# Side-chain edits to a minibinder against a Chitinophagaceae HMA domain-containing protein

The target was an HMA domain-containing protein from Chitinophagaceae.

Target sequence: MKSILMLAAFLIGMQANAQFSKASLQASGLTCSMCSKAVKVALEGVPFVEKVQVDIKNQQYNLTFKSGAAVDFDALSKAVQDAGFSVASLKVNVDLNNVTIEKDKHFELGGQYFHFLNAAGKQLNGATTLSIVDKSFVSAKEFKKWSSASKLTCVQTGKAAACCAKENVAEQARIYHVVI

Starting minibinder: GLKRKIRRLERATKRVKKPELLTVKRLAKRIIYESMGFDMSLISNPKKARRLKRLIIRDIREALRLIEEVDPNDRNLQRVKRELERLEREVRRW

A model of the two together, with the target as the first chain:
């Protein structure tokens, strides 16, 4: 009985941390095969990334994350930037369980905080693709477009501010801004 | 030659480690990979090579400007500057 209780607690923790398994990333500045290889190698160097598949047809990198790993989306952006390029798009595959999108409310998934910038009122259940639209994940033009959808300071900084305290989100906690 | 200038720039760029200089380092890395792509394309794809030549020259000029804005007295950035100037002269020869 004690071993079964320990296994159940472990599995619950792993399921919460294993919410993110796959993503697709587009980089800008991929002018040649050497540039494309540099980004692939940079992404492969990120500790929670298991596999990077170059998708030539869709001009993207298909990422598989290590099972049970804590995923840090900023580490993906940093790896691409450190290689000399920029992220143009990051789309993350998630499986949602009866999530209703509320305007300017933060949503916790897989140990990460999210703020939906569109689709307020929509109810999501099942497989969903989240596009991360924070600074450093989209072009400056796209960031300006999406960041204008909310007046909350966290949209500009990616960090919780005093206005987020009523939601039990610690000040300075990372909040990723997403669209569907 | 071109390959030697690329390798010299790569070695100089690796020495840049200060966080405040990373913007320059990142651009220098882009130039290195563009220059490798240029070298690979010179014979097999002249249209691509001409496009890469223009991009490399544009990016080198931006990197030289950025070095002067960020920290013109940093020894590692001055080494990167010298190698960028040598690489630009080489790229223009093709």
């Amino acid at each position: 009985m004690k071993s079964i209780l320990m296994l159940a607690a472990f599995l619950i923790g792993m399921q919460a941390n294993a919410q993110f398994s796959k993503a697709s990333l587009q980089a800008s500045g991929l002018t040649c095969s050497m540039c494309s290889k540099a980004v692939k190698v940079a992404l492969e160097g990120v500790p929670f990334v298991e596999k990077v598949q170059v998708d030539i047809k869709n001009q993207q990198y298909n990422l598989t994350f290590k099972s049970g790993a804590a995923v840090d989306f900023d580490a993906l952006s940093k790896a691409v930037q450190d290689a000399g390029f920029s992220v143009a798009s990051l789309k993350v595959n998630v499986d949602l369980n009866n999530v209703t999108i509320e305007k300017d409310k933060h949503f916790e998934l897989g140990g990460q905080y999210f703020h939906f910038l569109n689709a307020a009122g929509k109810q999501l259940n099942g497989a969903t693709t989240l596009s991360i639209v924070d600074k450093s994940f989209v072009s400056a033009k796209e960031f300006k477009k999406w960041s204008s959808a909310s007046k909350l300071t966290c949209v500009q900084t990616g960090k919780a501010a005093a206005c987020c305290a009523k939601e039990n989100v610690a000040e300075q906690a990372r909040i990723y801004h997403v669209v569907i | 030659g071109l390959k030697r200038k690329i390798r010299r720039l790569e070695r100089a760029t690796k020495r840049v480690k200060k966080p405040e200089l990373l913007t320059v380092k990142r651009l220098a890395k882009r130039i290195i990979y563009e220059s490798m792509g240029f070298d690979m394309s010179l014979i097999s794809n002249p249209k691509k090579a001409r496009r890469l030549k223009r991009l490399i020259i544009r990016d080198i000029r931006e990197a030289l400007r950025l070095i002067e804005e960020v920290d013109p007295n940093d020894r590692n950035l001055q080494r990167v500057k010298r190698e960028l100037e040598r690489l630009e002269r080489e790229v223009r020869r093709w």

All structures and binding outcomes here were predicted by computer, not measured.

## Trial 1: Lys29 to Asn

Lys29 to Asn in the binder, compared with the starting design, produced far looser predicted binding. From helix 2, the lysine had hydrogen-bonded to the backbone of target Asp82 and rested against target Ala83. The variant could not be placed reliably on the target, perhaps because asparagine was too short to reach that backbone. The start remained the running best.

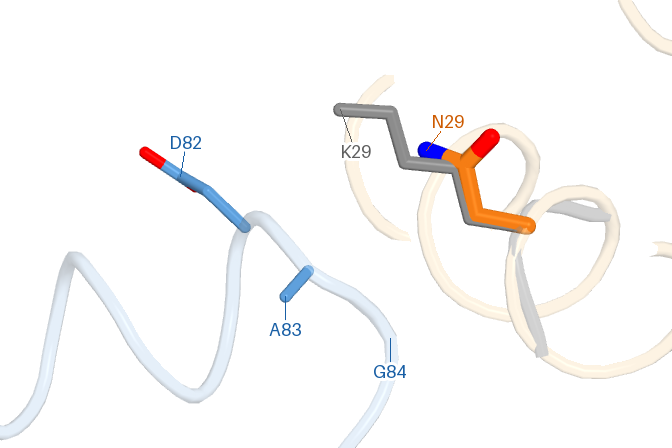
Lys29 to Asn overlaid on the earlier pose, with the old side chain gray, the new one orange, and target Asp82, Ala83 and Gly84 blue. Only one of the repeated predictions is pictured each time, with dashes for its possible hydrogen bonds; the text counts only contacts that most of the models share.

## Trial 2: Leu55 to Ile

The next binder edit was Leu55 to Ile, and predicted binding improved. This helix 3 position lay against target Thr31 both before and after, so the contacts alone did not explain the gain. Isoleucine branches closer to the backbone and may have fitted the threonine more snugly. Ile55 was carried forward.

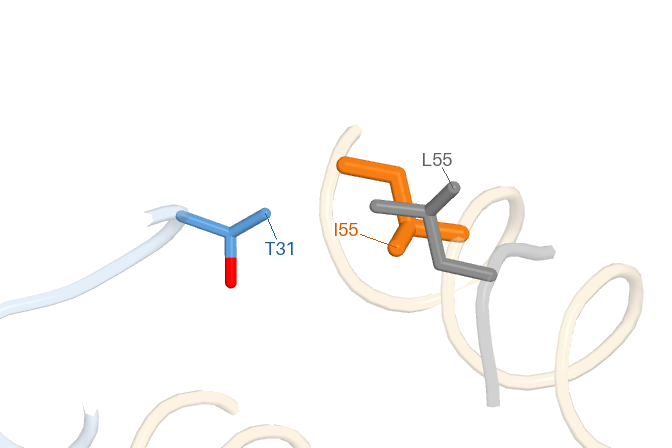
Leu55 to Ile beside target Thr31.

## Trial 3: Ile43 to Arg

Basically, Ile43 to Arg pushed predicted binding sharply downward. This binder loop residue had no lasting contact with the target, yet the variant lacked a dependable binding mode. One possibility is that the hydrophobic isoleucine helped organize the loop between helices 2 and 3, a job poorly suited to a charged arginine. Ile43 stayed.

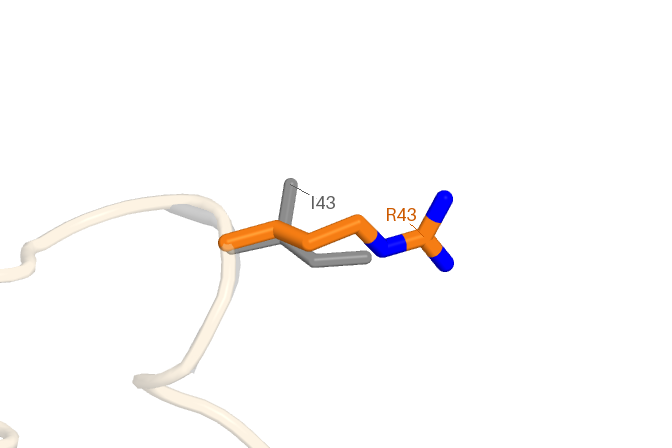
Ile43 to Arg overlaid on the earlier pose, with no target residue near enough to draw.

## Trial 4: Met36 to Phe and Met40 to Glu

The variant with Met36 to Phe and Met40 to Glu was set against the running best, and its predicted binding was far inferior. Both methionines, on binder helix 2, had nestled against target Met34, and without them no convincing complex emerged. A rigid ring might have fitted that flexible, greasy side chain poorly, and a carboxylate is costly to bury beside it. Either edit could have been responsible, and both were dropped.

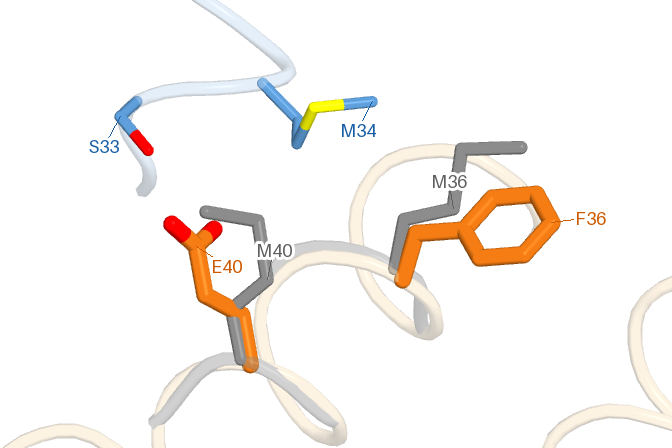
Met36 to Phe and Met40 to Glu near target Ser33 and Met34.

## Trial 5: Lys29 to Tyr

Compared with the running best, Lys29 to Tyr in the binder gave much weaker computed binding. With no trustworthy placement, there were no new contacts to compare with lysine's bond to the backbone of target Asp82. Tyrosine and asparagine can both donate hydrogen bonds, so lysine's flexible reach or positive charge probably mattered too. The lysine was retained.

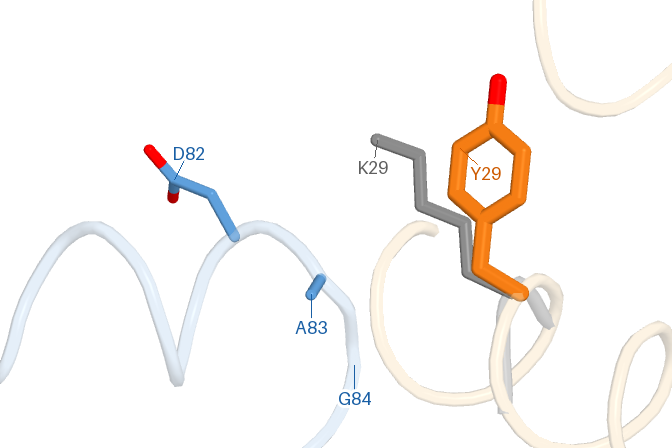
Lys29 to Tyr on the earlier pose, with target Asp82, Ala83 and Gly84.

## Trial 6: Tyr33 to Ile

Here the binder edit was Tyr33 to Ile, and predicted binding worsened greatly. The tyrosine on helix 2 had covered target Cys35, Ala38 and Phe85. Isoleucine kept target Cys35 and Phe85 and picked up Met34, but lost Ala38. A new hydrogen bond from binder Arg26 to target Gln81 did not compensate. The broad ring likely filled this nonpolar patch better than a compact, branched side chain could, and Tyr33 stayed.

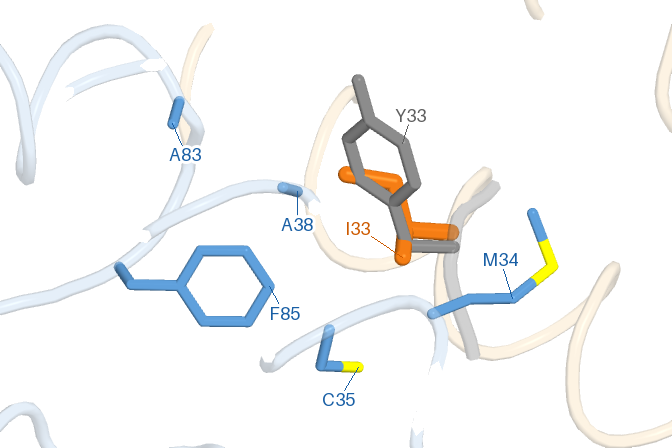
Tyr33 to Ile among target Met34, Cys35, Ala38, Ala83 and Phe85.

## Trial 7: Tyr33 to Met

Put simply, Tyr33 to Met drove modelled binding steeply down. Where the binder's tyrosine had sat on target Cys35, Ala38 and Phe85, the methionine variant found no settled arrangement, and it was discarded. Together with the isoleucine result, this suggested that hydrophobicity was not enough without the ring's size and flat shape.

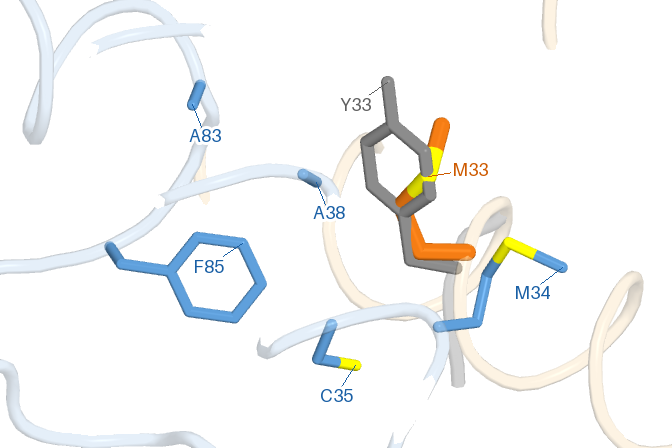
Tyr33 to Met with target Met34, Cys35, Ala38, Ala83 and Phe85.

## Trial 8: Arg26 to Asn

When the Arg26 to Asn variant was set against the running best, its predicted binding came out inferior. On binder helix 2, arginine had formed a salt bridge with target Asp82 and leaned on target Gln81, although it also lay near the like-charged target Lys78. Asparagine traded all this for a hydrogen bond to the backbone of target Gln81. The salt bridge and packing apparently outweighed any repulsion, and Arg26 was kept.

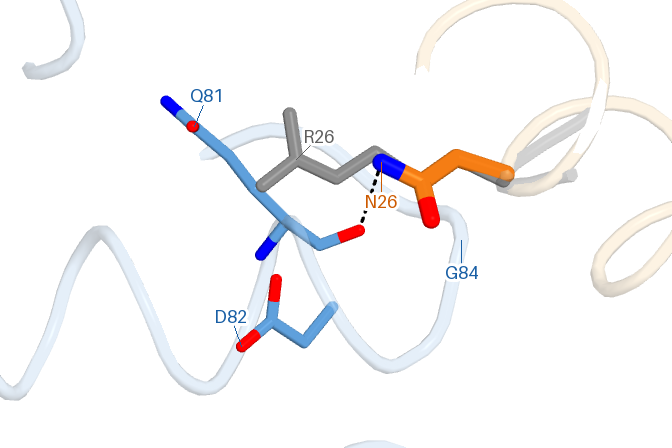
Arg26 to Asn beside target Gln81, Asp82 and Gly84.

## Trial 9: Leu52 to Tyr

Leu52 to Tyr in the binder produced far looser predicted binding than the running best. The leucine on helix 3 had tucked against Thr31 and Cys32 in a target loop, whereas the variant's position on the target was uncertain. A large, rigid ring may have been hard to accommodate so close to that loop. The edit was not kept.

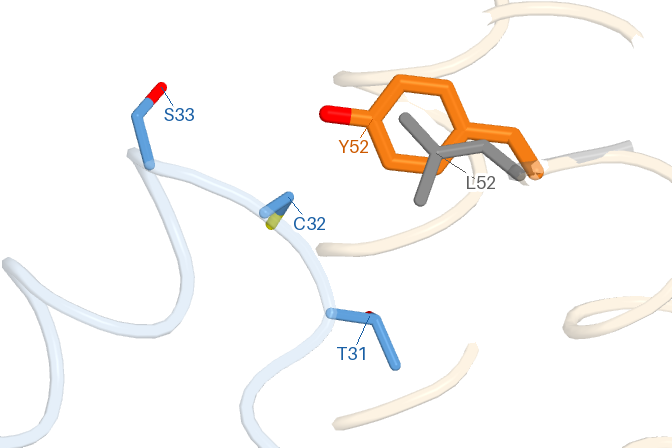
Leu52 to Tyr near target Thr31, Cys32 and Ser33.

## Trial 10: Leu52 to His

For binder Leu52 to His, the predicted consequence was much worse binding. Leucine's contact with target Thr31 and Cys32 gave way to a complex too uncertain to interpret. Histidine is smaller than tyrosine, so bulk was probably not the whole problem: both put a flat, partly polar ring in place of an aliphatic side chain. Leu52 remained.

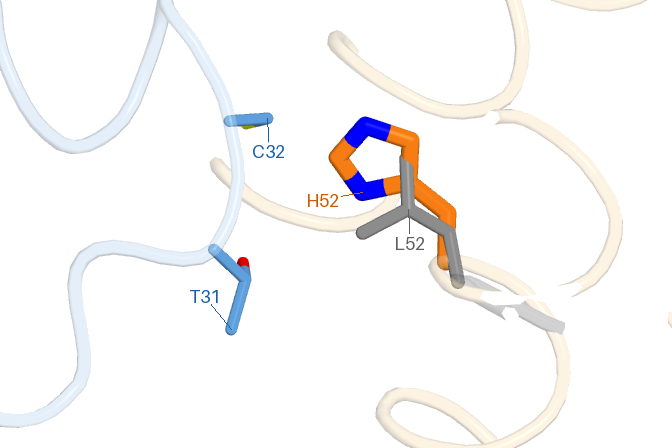
Leu52 to His superposed on the earlier pose, beside target Thr31 and Cys32.

## Trial 11: Ser41 to Asn

In short, Ser41 to Asn sent expected binding far lower. The serine, late in binder helix 2, made no persistent target contact, and the variant had no reliable docked position. The contacts offered no explanation, though a disturbance where the helix meets the loop was conceivable. Ser41 stayed.

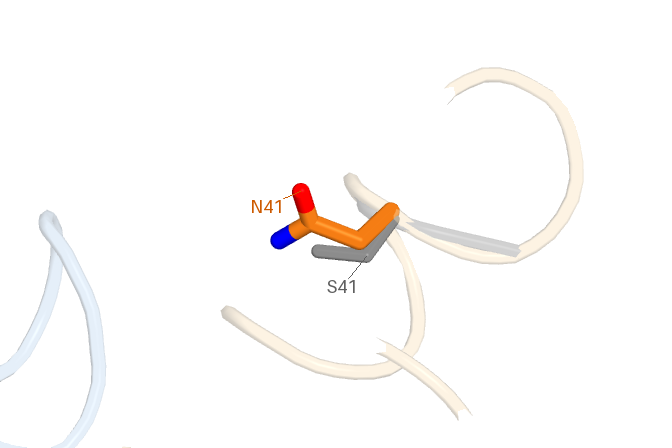
Ser41 to Asn on the earlier pose, with no target residue in drawing range.

## Trial 12: Trp94 to Gln

The Trp94 to Gln variant was weighed against the running best, and its computed binding was superior. Neither side chain at the binder's C-terminus made sustained contact with the target. Elsewhere, binder Arg26 gained a hydrogen bond to target Gln81. Any benefit was presumably indirect, and the contacts did not show how it arose. Gln94 joined Ile55 in the running best.

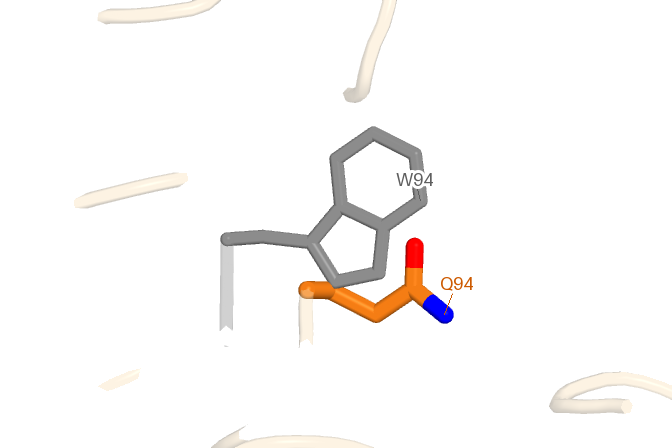
Trp94 to Gln, with no target residue close enough to show.

## Trial 13: Arg26 to Trp and Lys48 to Asn

Together, Arg26 to Trp and Lys48 to Asn produced much looser predicted binding than the running best. Binder Arg26 had held target Gln81 by packing and a hydrogen bond, and target Asp82 by a salt bridge. Binder Lys48, on helix 3, had only grazed target Thr31 and Cys32. The variant yielded no credible complex and was dropped. Tryptophan's inability to form the salt bridge was a plausible cause, but the edits were not separated.

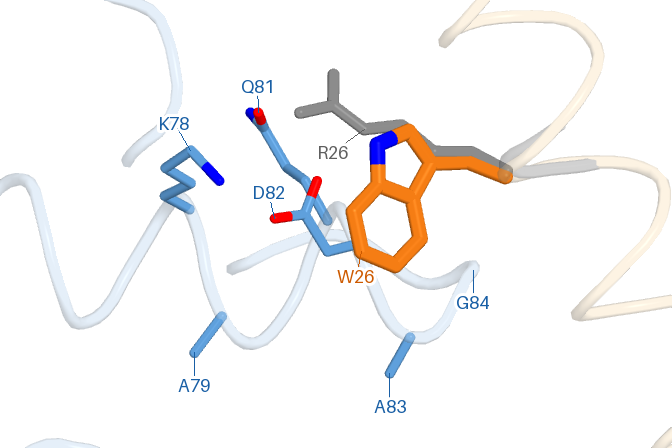
Arg26 to Trp overlaid on the earlier pose, with target residues including Lys78, Gln81 and Asp82.

## Trial 14: Lys48 to Ile

This time the binder edit was Lys48 to Ile, and predicted binding fell steeply. The lysine's faint contact with target Thr31 and Cys32 hardly accounted for so large a drop, and the variant could not be positioned with any certainty. A stiff, beta-branched residue may have suited this part of helix 3 poorly. The running best was unchanged.

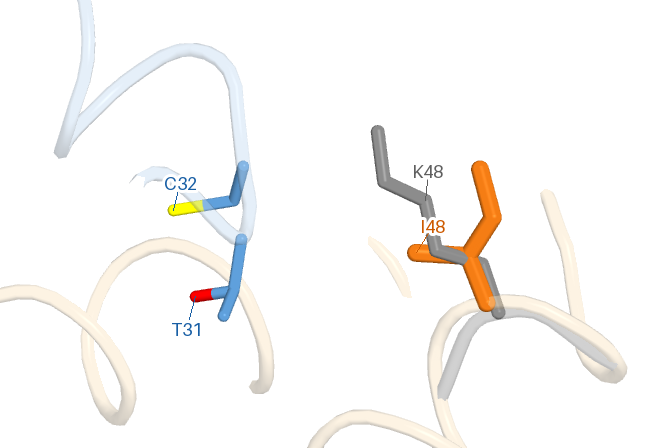
Lys48 to Ile on the earlier pose, near target Thr31 and Cys32.

## Trial 15: Arg26 to Ser and Lys29 to Ile

Basically, Arg26 to Ser with Lys29 to Ile pushed predicted binding a long way down. Both original binder residues had engaged target Asp82, arginine at its carboxylate and lysine at its backbone. Serine is short and neutral, and isoleucine's side chain cannot hydrogen-bond, which may explain why no clear binding mode remained. Each edit's share of the loss was unknown, and neither was kept.

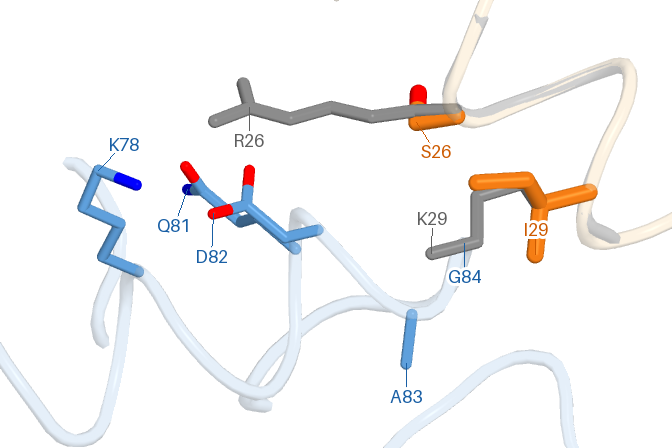
Arg26 to Ser and Lys29 to Ile on the earlier pose, with target Lys78, Gln81, Asp82, Ala83 and Gly84.

## Trial 16: Glu34 to Gln and Lys48 to Met

Set against the running best, the variant with Glu34 to Gln and Lys48 to Met showed superior predicted binding. On binder helix 2, Gln34 skimmed target Thr31, Cys32 and Cys35, just as glutamate had. Binder Met48 brushed only target Thr31, where lysine had also reached Cys32.

Each edit removed a charge while keeping a flexible side chain of similar length, which may have suited this uncharged patch. Methionine is also unbranched, unlike the isoleucine tried there earlier. Neither edit could be credited alone, and both were carried forward.

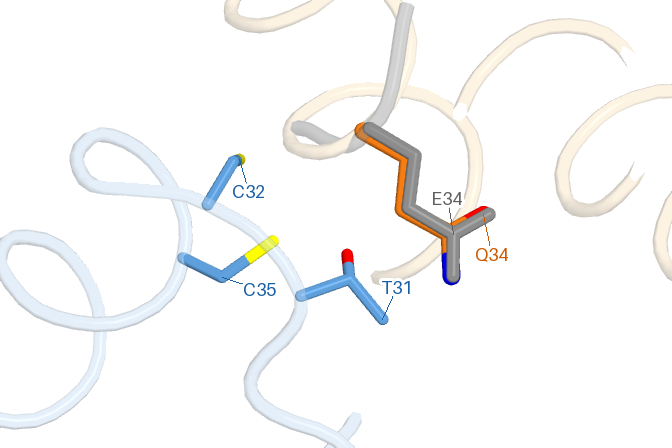
Glu34 to Gln beside target Thr31, Cys32 and Cys35.

## Trial 17: Arg26 to Lys and Met36 to Arg

Relative to the running best, Arg26 to Lys and Met36 to Arg gave far weaker modelled binding. Binder Arg26 had lain along target Gln81 and paired with target Asp82, while binder Met36 had pressed on target Met34. The variant's placement was unresolved. Lysine kept the charge but lacked arginine's forked head, and the new arginine would have brought a charge to a nonpolar contact. Either could have hurt, and both were left behind.

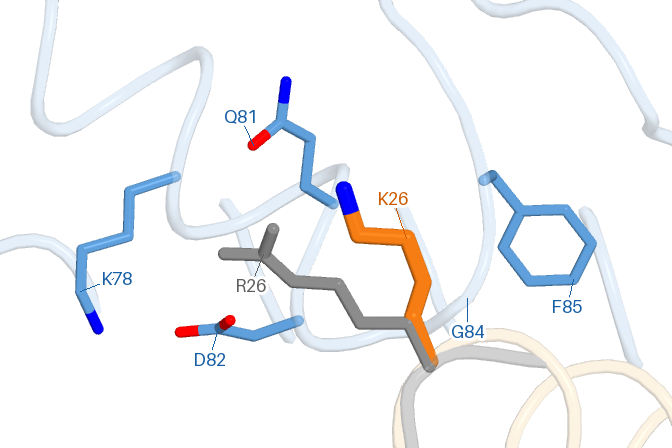
Arg26 to Lys superposed on the earlier pose, with target Lys78, Gln81, Asp82, Gly84 and Phe85.

## Trial 18: Leu52 to Tyr

Binder Leu52 to Tyr was tried again on the updated running best, and predicted binding worsened greatly. This time the contacts could be read: tyrosine still lay on target Thr31 and Cys32 and added a hydrogen bond to that threonine's backbone. Meanwhile, binder Lys29 gained contact with target Ala83, and binder Arg30 lost contact with target Phe85. The ring may have shifted the binder's seating at a cost the new bond could not repay. Leu52 stayed.

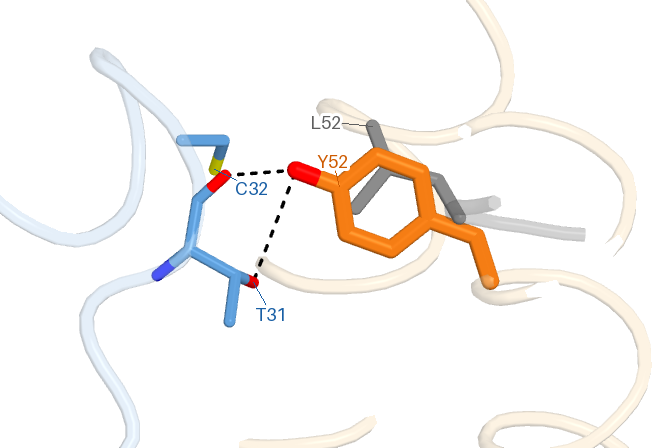
Leu52 to Tyr against target Thr31 and Cys32.

## The overall best design

The best design came from trial 16 and carried Leu55 to Ile, Trp94 to Gln, Glu34 to Gln and Lys48 to Met. Its predicted binding was far better than the start's, and its interface was modelled with confidence.

Final sequence: GLKRKIRRLERATKRVKKPELLTVKRLAKRIIYQSMGFDMSLISNPKMARRLKRIIIRDIREALRLIEEVDPNDRNLQRVKRELERLEREVRRQ

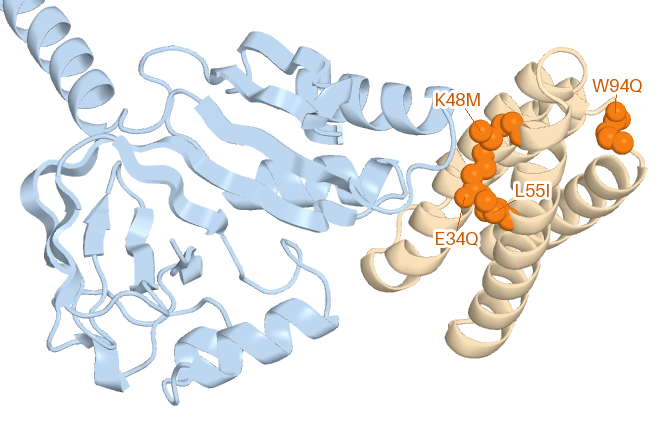
The whole final complex, with the target pale blue, the binder pale orange and the side chains that differ from the start as orange spheres.

## What this target wants from a binder

The predictions favored long, positive side chains on binder helix 2, facing the target stretch from Gln81 to Phe85. Binder Arg26 formed a salt bridge with target Asp82, and binder Lys29 bonded to the same residue's backbone. Binder Arg30, which was never edited, bonded to the backbone of target Gly84 and lay against target Phe85.

Farther along, they favored closely fitting nonpolar surfaces: the aromatic ring of binder Tyr33 over target Cys35, Ala38 and Phe85, and flexible binder Met36 and Met40 against target Met34, although these methionines were only changed in paired edits. On binder helix 3, aliphatic Leu52 suited target Thr31 and Cys32, and binder Ile55 suited that same threonine. At the rim, the binder's neutral Gln34 and Met48 were preferred as a pair.

In the binder, the predictions argued against giving up Arg26 or Lys29, replacing the ring at 33 with an aliphatic chain, or placing a polar ring at 52 or isoleucine at 48. They also favored keeping Ser41 and Ile43 and using glutamine at 94, though none made lasting target contact. A new hydrogen bond did not rescue predicted binding when it came with the loss of the salt bridge or of established packing.